The starting design was a 65-residue minibinder that laid a strand between two strands of its target, the IrrE N-terminal-like domain-containing protein from Dethiosulfovibrio, and rested two helices against the neighboring surface. All structures here are computer models, and the binding outcomes are predictions drawn from them rather than measurements.

Target: MTNNGTRIRVMARTLLGKYGMERMIPIRLSKLCRKLGIEICHSKARHIDGTLFIHGDRKIILVSTALPYERRRFTVAHELGHYVLGHQAAFSLDSPESWVPREEQAANVFAAELLMPKTALQSIHYKHDTKQLAQIFGVSPLAMQIRLEERIRMKK

Starting binder: GGRRYNLFITVPPEASDDEAAAKLAATHRRVAARAETDDERRDIADYLRQLHRVVTLGIPSPPPP

Computed backbone of the complex, before any changes:
């Protein structure tokens, strides 16, 4: 839903602002996770991109090193989305023919805004093409293209 | 390439270690039921054993870079 996406994006930027990271380009996810008390661990799994696990005071993101660097970053940000948005236990399947549950869509909206915040994009997007912006923000060219198209539609 | 999964698993703060283990096992069964190949099933099983070891046996995480 459109207003739900706006709220999620504000939550992502508010989190960055809380830790003085809203102007950090690219966002250093290890620093953010450390501020949140979240441990990042790595696996070699080929079919599981990442997991957020929380029990007691243990908060862990396990992310696959089989993923390219930019996708690892998006996966960590995605799991942070689940944490910040308070989602319950779930799993998702990344398939072209599968429905994406609403919580997975929300986590993706959160991740995109966290990694490509509106304020940082506004400050430099006019100086760079999409490929250059993707490199600067540490995201894939496709993720940046989608984000830039969303920014135009959501003009404020 | 093949199917890819993202997981998140939360348990209530008051949950026992046994309840947390049961949640991991239930998540494993749900994900494994979706697997279409033996390679996927084996990969998922190895991953969840690693996750269990990291979170329930107290194996320390590597320090951040």
């Amino acid at each position: 839903m459109t207003n739900n996406g706006t709220r999620i994006r504000v939550m992502a930027r508010t989190l960055l602002g809380k830790y003085g990271m809203e102007r950090m380009i690219p966002i250093r996810l290890s620093k953010l996770c450390r501020k949140l008390g979240i441990e990042i661990c790595h696996s070699k799994a080929r079919h599981i991109d990442g997991t957020l696990f929380i029990h007691g005071d243990r908060k862990i993101i396990l992310v696959s090193t089989a993923l390219p660097y930019e996708r690892r970053r998006f996966t960590v940000a995605h799991e942070l989305g689940h944490y910040v948005l308070g989602h319950q236990a779930a799993f998702s399947l990344d398939s072209p023919e599968s429905w994406v549950p609403r919580e997975e869509q929300a986590a993706n909206v959160f991740a995109a805004e966290l990694l490509m915040p509106k304020t940082a994009l506004q400050s430099i997007h006019y100086k760079h093409d999409t490929k250059q912006l993707a490199q600067i923000f540490g995201v894939s060219p496709l993720a940046m293209q989608i984000r830039l198209e969303e920014r135009i539609r959501m003009k404020k | 390439g093949g199917r890819r999964y993202n997981l998140f698993i939360t348990v209530p703060p008051e949950a026992s270690d046994d309840e947390a283990a049961a949640k991991l096992a239930a998540t494993h069964r749900r994900v494994a039921a979706r697997a279409e190949t033996d390679d996927e099933r084996r990969d998922i099983a190895d991953y969840l054993r690693q996750l269990h070891r990291v979170v329930t046996l107290g194996i320390p995480s590597p320090p951040p870079p």

The binder's strand, Y5 to V11, made backbone hydrogen bonds with target H47 to I54 on one side and target A90 and S92 on the other. Its first helix met target F53, H55 and F91, while the second covered target I48, T51 and L62 and brought acidic side chains to target R46 and H47.

Introduced together, Y to H at position 5 and T to D at position 10 were a predicted setback for binding. Binder H5 kept target I48 and D49 but lost the tyrosine's contacts with H47 and L93, and binder D10 only grazed target I54. Either edit could have loosened the strand, so the start remained the running best.

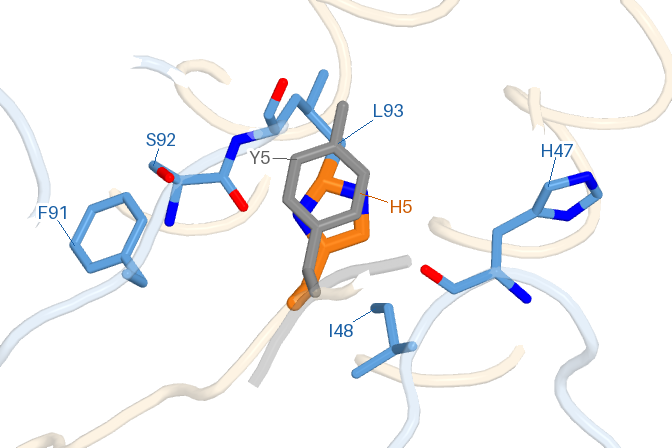
Y to H at position 5 near target H47, I48 and L93, with the old side chain gray, the new one orange and target residues blue. The close-ups each come from a single predicted structure, whose polar contacts are dashed; only those that persist from model to model count as bonds in the text.

Next to the running best, the variant with V to A at position 55 was predicted to bind better. The smaller residue, late in the second helix, still touched target F53 and added a backbone hydrogen bond to target R58, perhaps by letting the helix settle closer. The edit was carried forward.

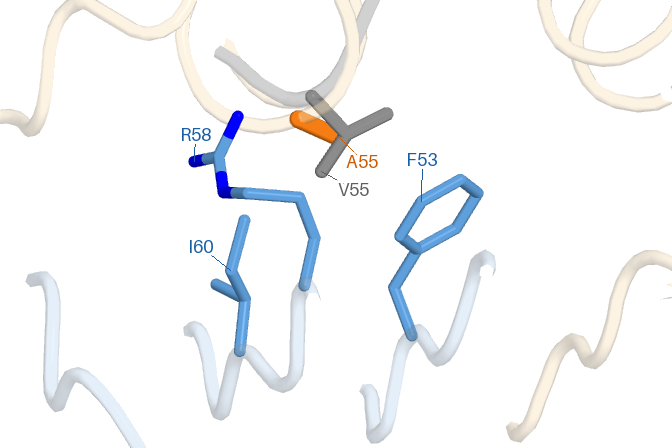
V to A at position 55, with target F53, R58 and I60.

For F to V at position 8, the computed verdict was neutral. This strand residue gave up the ring's contacts with target L52, H87 and A89, kept H82 and gained backbone pairing with A90. The losses and gains may have balanced, and the edit was not kept.

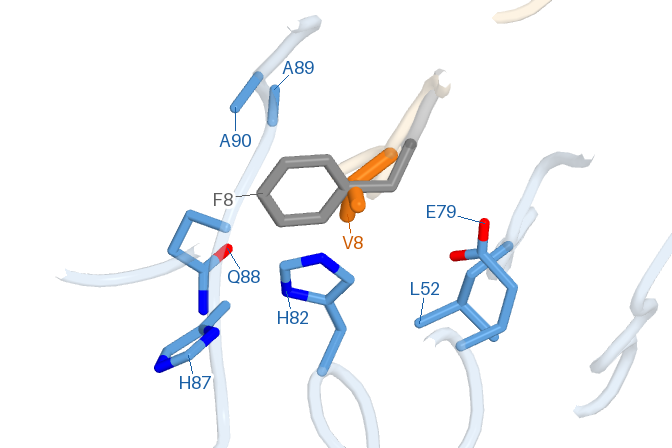
F to V at position 8, with target L52, H82, H87 and A90.

Introducing L to I at position 24 and L to F at position 48 brought a large predicted improvement. In the first helix, binder I24 met target F53 just as leucine had. In the second, binder F48 reached target I48, where leucine had made no lasting contact. The ring plausibly filled a hydrophobic gap, though neither edit was tested alone. Both were carried forward.

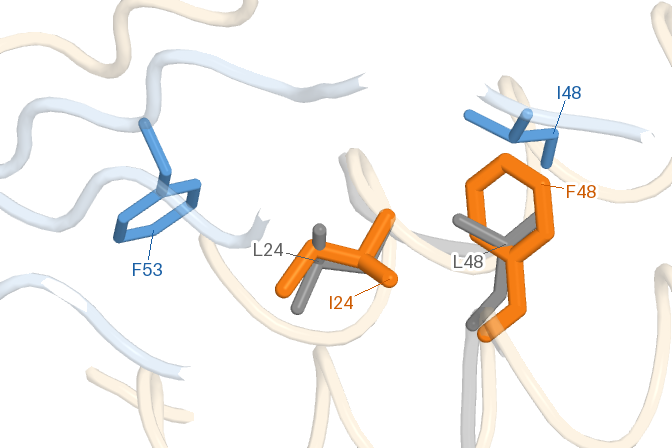
L to I at position 24 and L to F at position 48, with target I48 and F53.

A variant with T to V at position 10, V to A at position 11 and S to T at position 16 was expected to bind about as well as the running best. Binder V10 sat more firmly against target I54, but binder A11 lost target F53, and loop position 16 still only brushed target H55. This looked like an even trade, and none was kept.

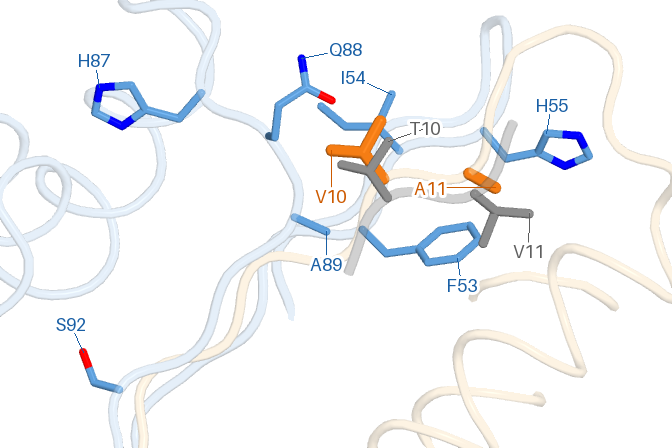
V to A at position 11 and T to V at position 10, with target F53, I54, H55 and Q88.

The edit S to I at position 61 came out neutral in the models and was set aside. Neither side chain on this binder loop held on to the target, so the added hydrophobic surface had no evident partner.

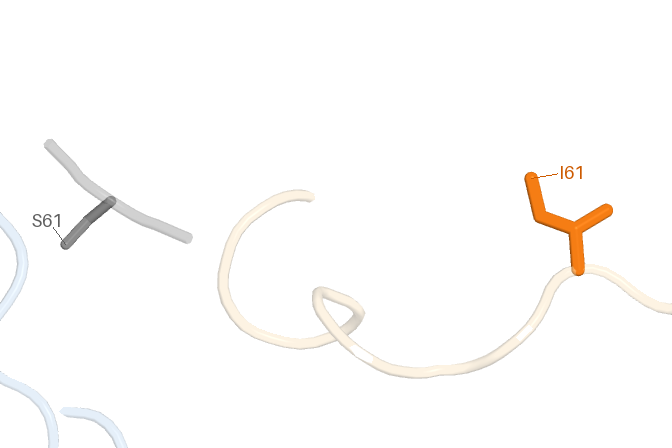
S to I at position 61, with the old binder overlaid on the new pose and no target residue near enough to draw.

Together, L to V at position 7, A to Q at position 20 and L to Q at position 51 were a large setback for predicted binding. The original residues had touched target I48 and T51, H55, and T51 and L62, respectively. The variant could not be placed reliably, leaving no new contacts to interpret. Shortening one nonpolar side chain and making two others polar may have disrupted the packing.

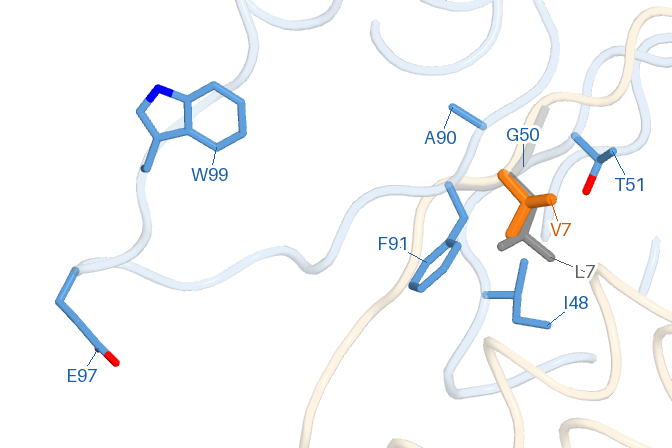
L to V at position 7, with target I48, G50, T51 and F91.

Compared with the running best, the variant with D to T at position 39 and Y to Q at position 47 was modelled to bind worse. On the second helix, binder T39 touched target H47 but forfeited the salt bridge to R46. Binder Q47 hydrogen-bonded to target S43 and T51 but lost the ring's reach to A45 and L62. The lost charge pair is a plausible cause, though the edits cannot be separated.

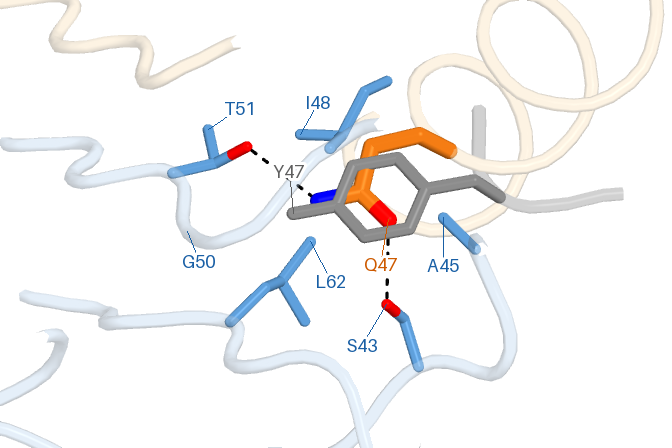
Y to Q at position 47, with target S43, A45, T51 and L62.

For R to L at position 30, the prediction was neutral, and the running best stood. Arginine had skimmed target D94 and leucine skimmed target F91, suggesting that this first-helix position contributed little either way.

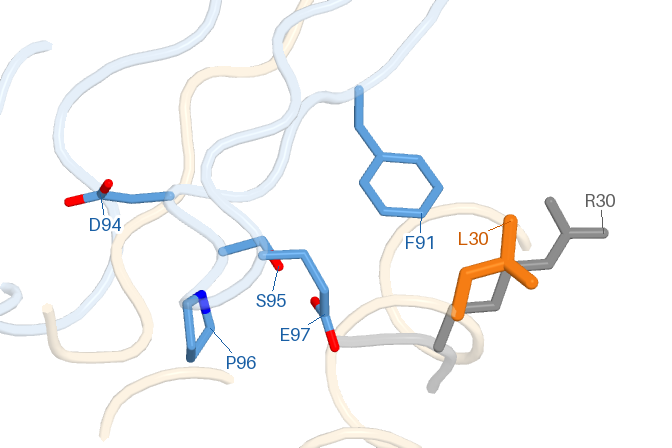
R to L at position 30, with target F91 and D94.

Introduced into the first helix, K to V at position 23 was a neutral change for predicted binding. Neither residue made a persistent target contact, and lysine stayed.

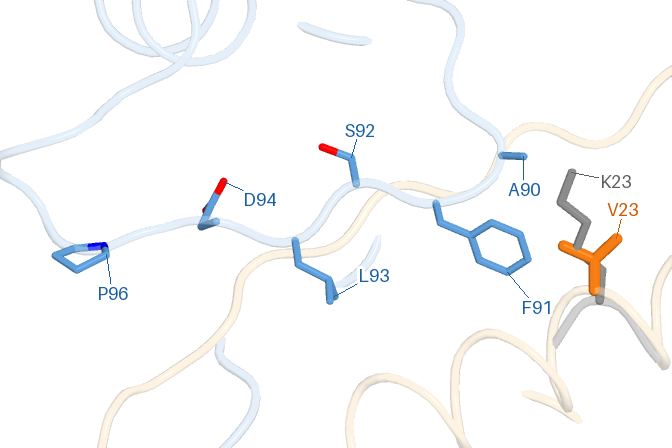
K to V at position 23, with target F91, L93 and D94.

Next to the running best, the variant with only L to V at position 7 was predicted to bind worse. Valine preserved the backbone bonds to target G50 and L52 and still touched T51, but fell short of I48. Although valine generally suits strands, this site seemed to need leucine's extra length.

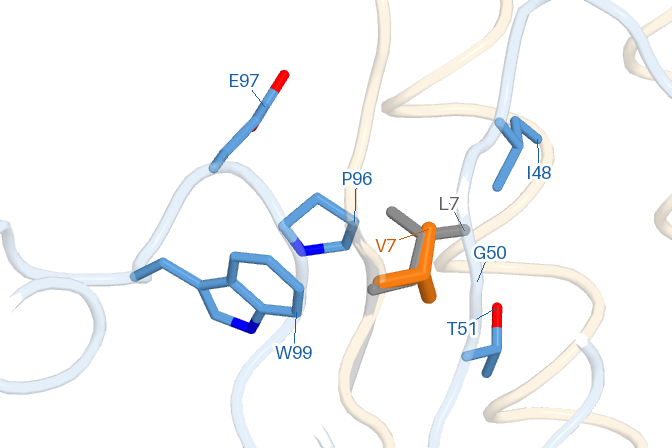
L to V at position 7, with target I48, G50 and T51.

For P to L at position 12 with V to A at position 31, the computed verdict was strongly destabilizing for binding. Binder loop position 12 stayed at the fringe near target H55, and binder A31 lost only a faint contact with target I48. These small changes do not explain so large a drop.

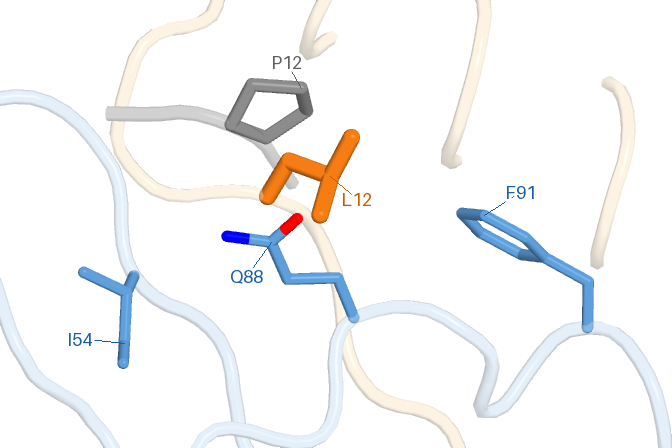
P to L at position 12, with the old binder overlaid on the new pose, near target I54, Q88 and F91.

In the second helix, D to N at position 43 and F to Y at position 48 were a predicted setback. Binder N43 stayed against the target's A45 to H47 loop but lost its hydrogen bonding to H47. Binder Y48 still met target I48, while binder L7 no longer did. Removing a charge beside target R46 or adding a hydroxyl to a hydrophobic patch could each have hurt.

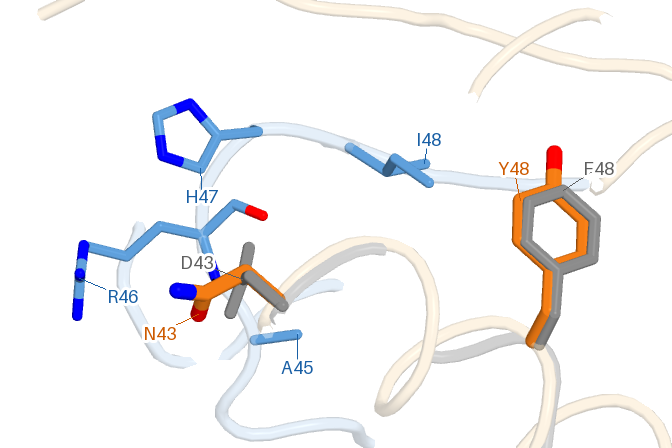
D to N at position 43 and F to Y at position 48, with target A45, R46, H47 and I48.

A variant combining F to T at position 8, V to L at position 31 and V to L at position 54 roughly matched the running best in predicted binding. Binder T8 retained only target L52, binder L31 reached target I48 and P96, and binder L54 exchanged target I60 for L62. Extra helix packing may have offset the strand's losses, and none was kept.

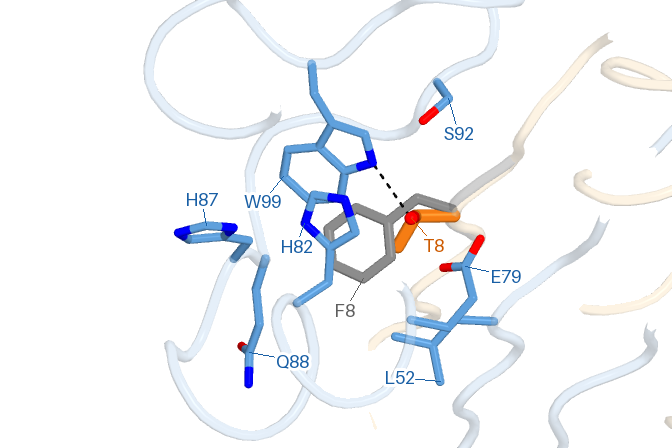
F to T at position 8, with target L52, H82, H87 and Q88.

For N to L at position 6, F to V at position 8 and T to V at position 10, the modelled verdict was stabilizing for binding. Where asparagine had made only glancing contacts, binder L6 lay against target D49, G50 and H78. Binder V8 touched target L52, H82, A89 and A90, and binder V10 settled onto target I54 and Q88. The three also gained backbone bonds to target S92, A90 and Q88, respectively. Both valines had appeared in neutral variants, so the benefit may have depended on a continuous nonpolar face along the strand. All three were carried forward.

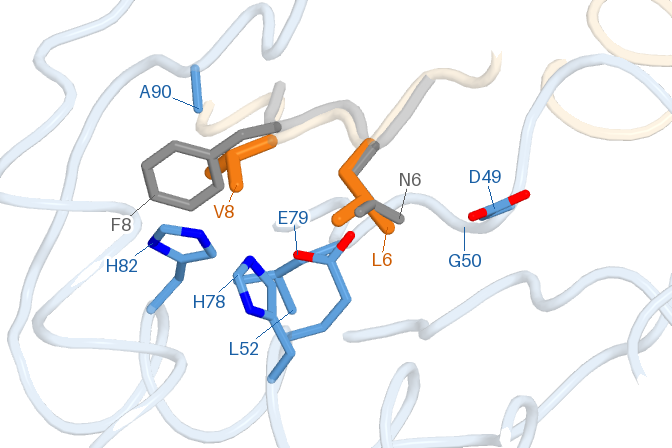
F to V at position 8 and N to L at position 6, with target D49, L52, H78, H82 and A90.

Introduced together, R to L at position 34, T to S at position 37 and T to V at position 56 left predicted binding about the same and were not kept. Binder position 34 traded target L93 for F91, position 37 stayed off the interface, and position 56 remained only lightly in touch with target R58.

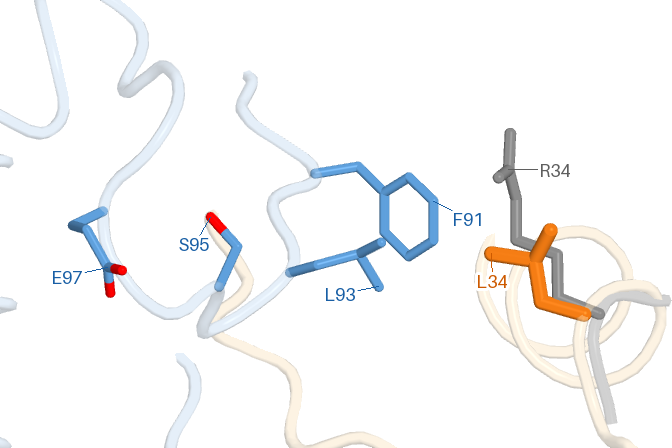
R to L at position 34, with target F91 and L93.

Against the running best, the variant with L to N at position 6, Y to S at position 47 and T to V at position 56 was expected to bind about equally well. Binder N6 lost backbone pairing with target S92 but hydrogen-bonded to G50. Binder S47 surrendered the tyrosine's close packing and hydrogen bonds, and binder V56 still grazed target R58. The contacts do not readily explain why this cost so little. The running best stood.

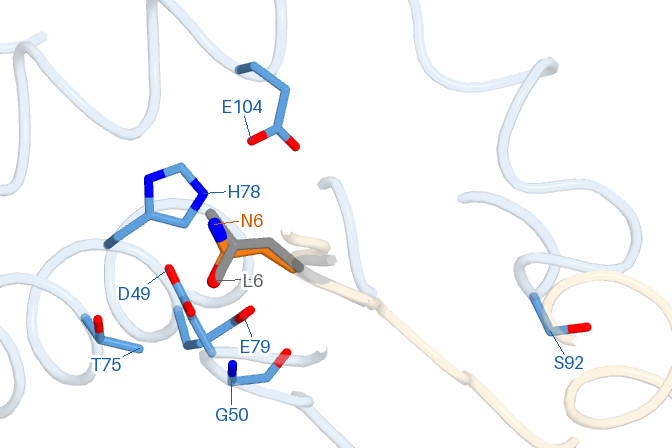
L to N at position 6, with target D49, G50, H78 and S92.

The best design overall carried L6, V8, V10, I24, F48 and A55. It had a confidently modelled interface and was predicted to bind far better than the start.

Final binder: GGRRYLLVIVVPPEASDDEAAAKIAATHRRVAARAETDDERRDIADYFRQLHRVATLGIPSPPPP

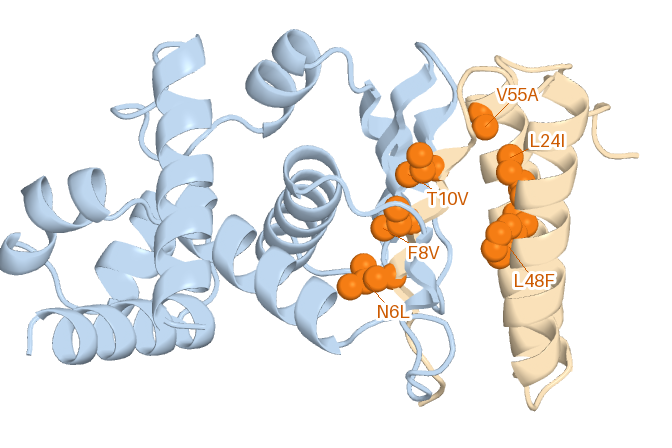
The final complex, with the target pale blue, the binder pale orange and side chains that differ from the start as orange spheres.

For this target, the predictions favor a binder strand paired along both edges, with nonpolar residues together at positions 6, 8 and 10 and a leucine at 7 to reach target I48. On the binder's helices, they favor I24 and F48 as a pair against target F53 and I48, a small residue at 55, and aspartates at 39 and 43 beside target R46 and H47. Binder positions 23, 30 and 61 tolerated the edits tried, and rings at 8 and 47 were not essential. The models argue against shortening binder L7. From combined edits, they also caution against removing those aspartates, adding polarity at 20, 48 or 51, pairing histidine at 5 with aspartate at 10, or replacing P12 while shrinking V31.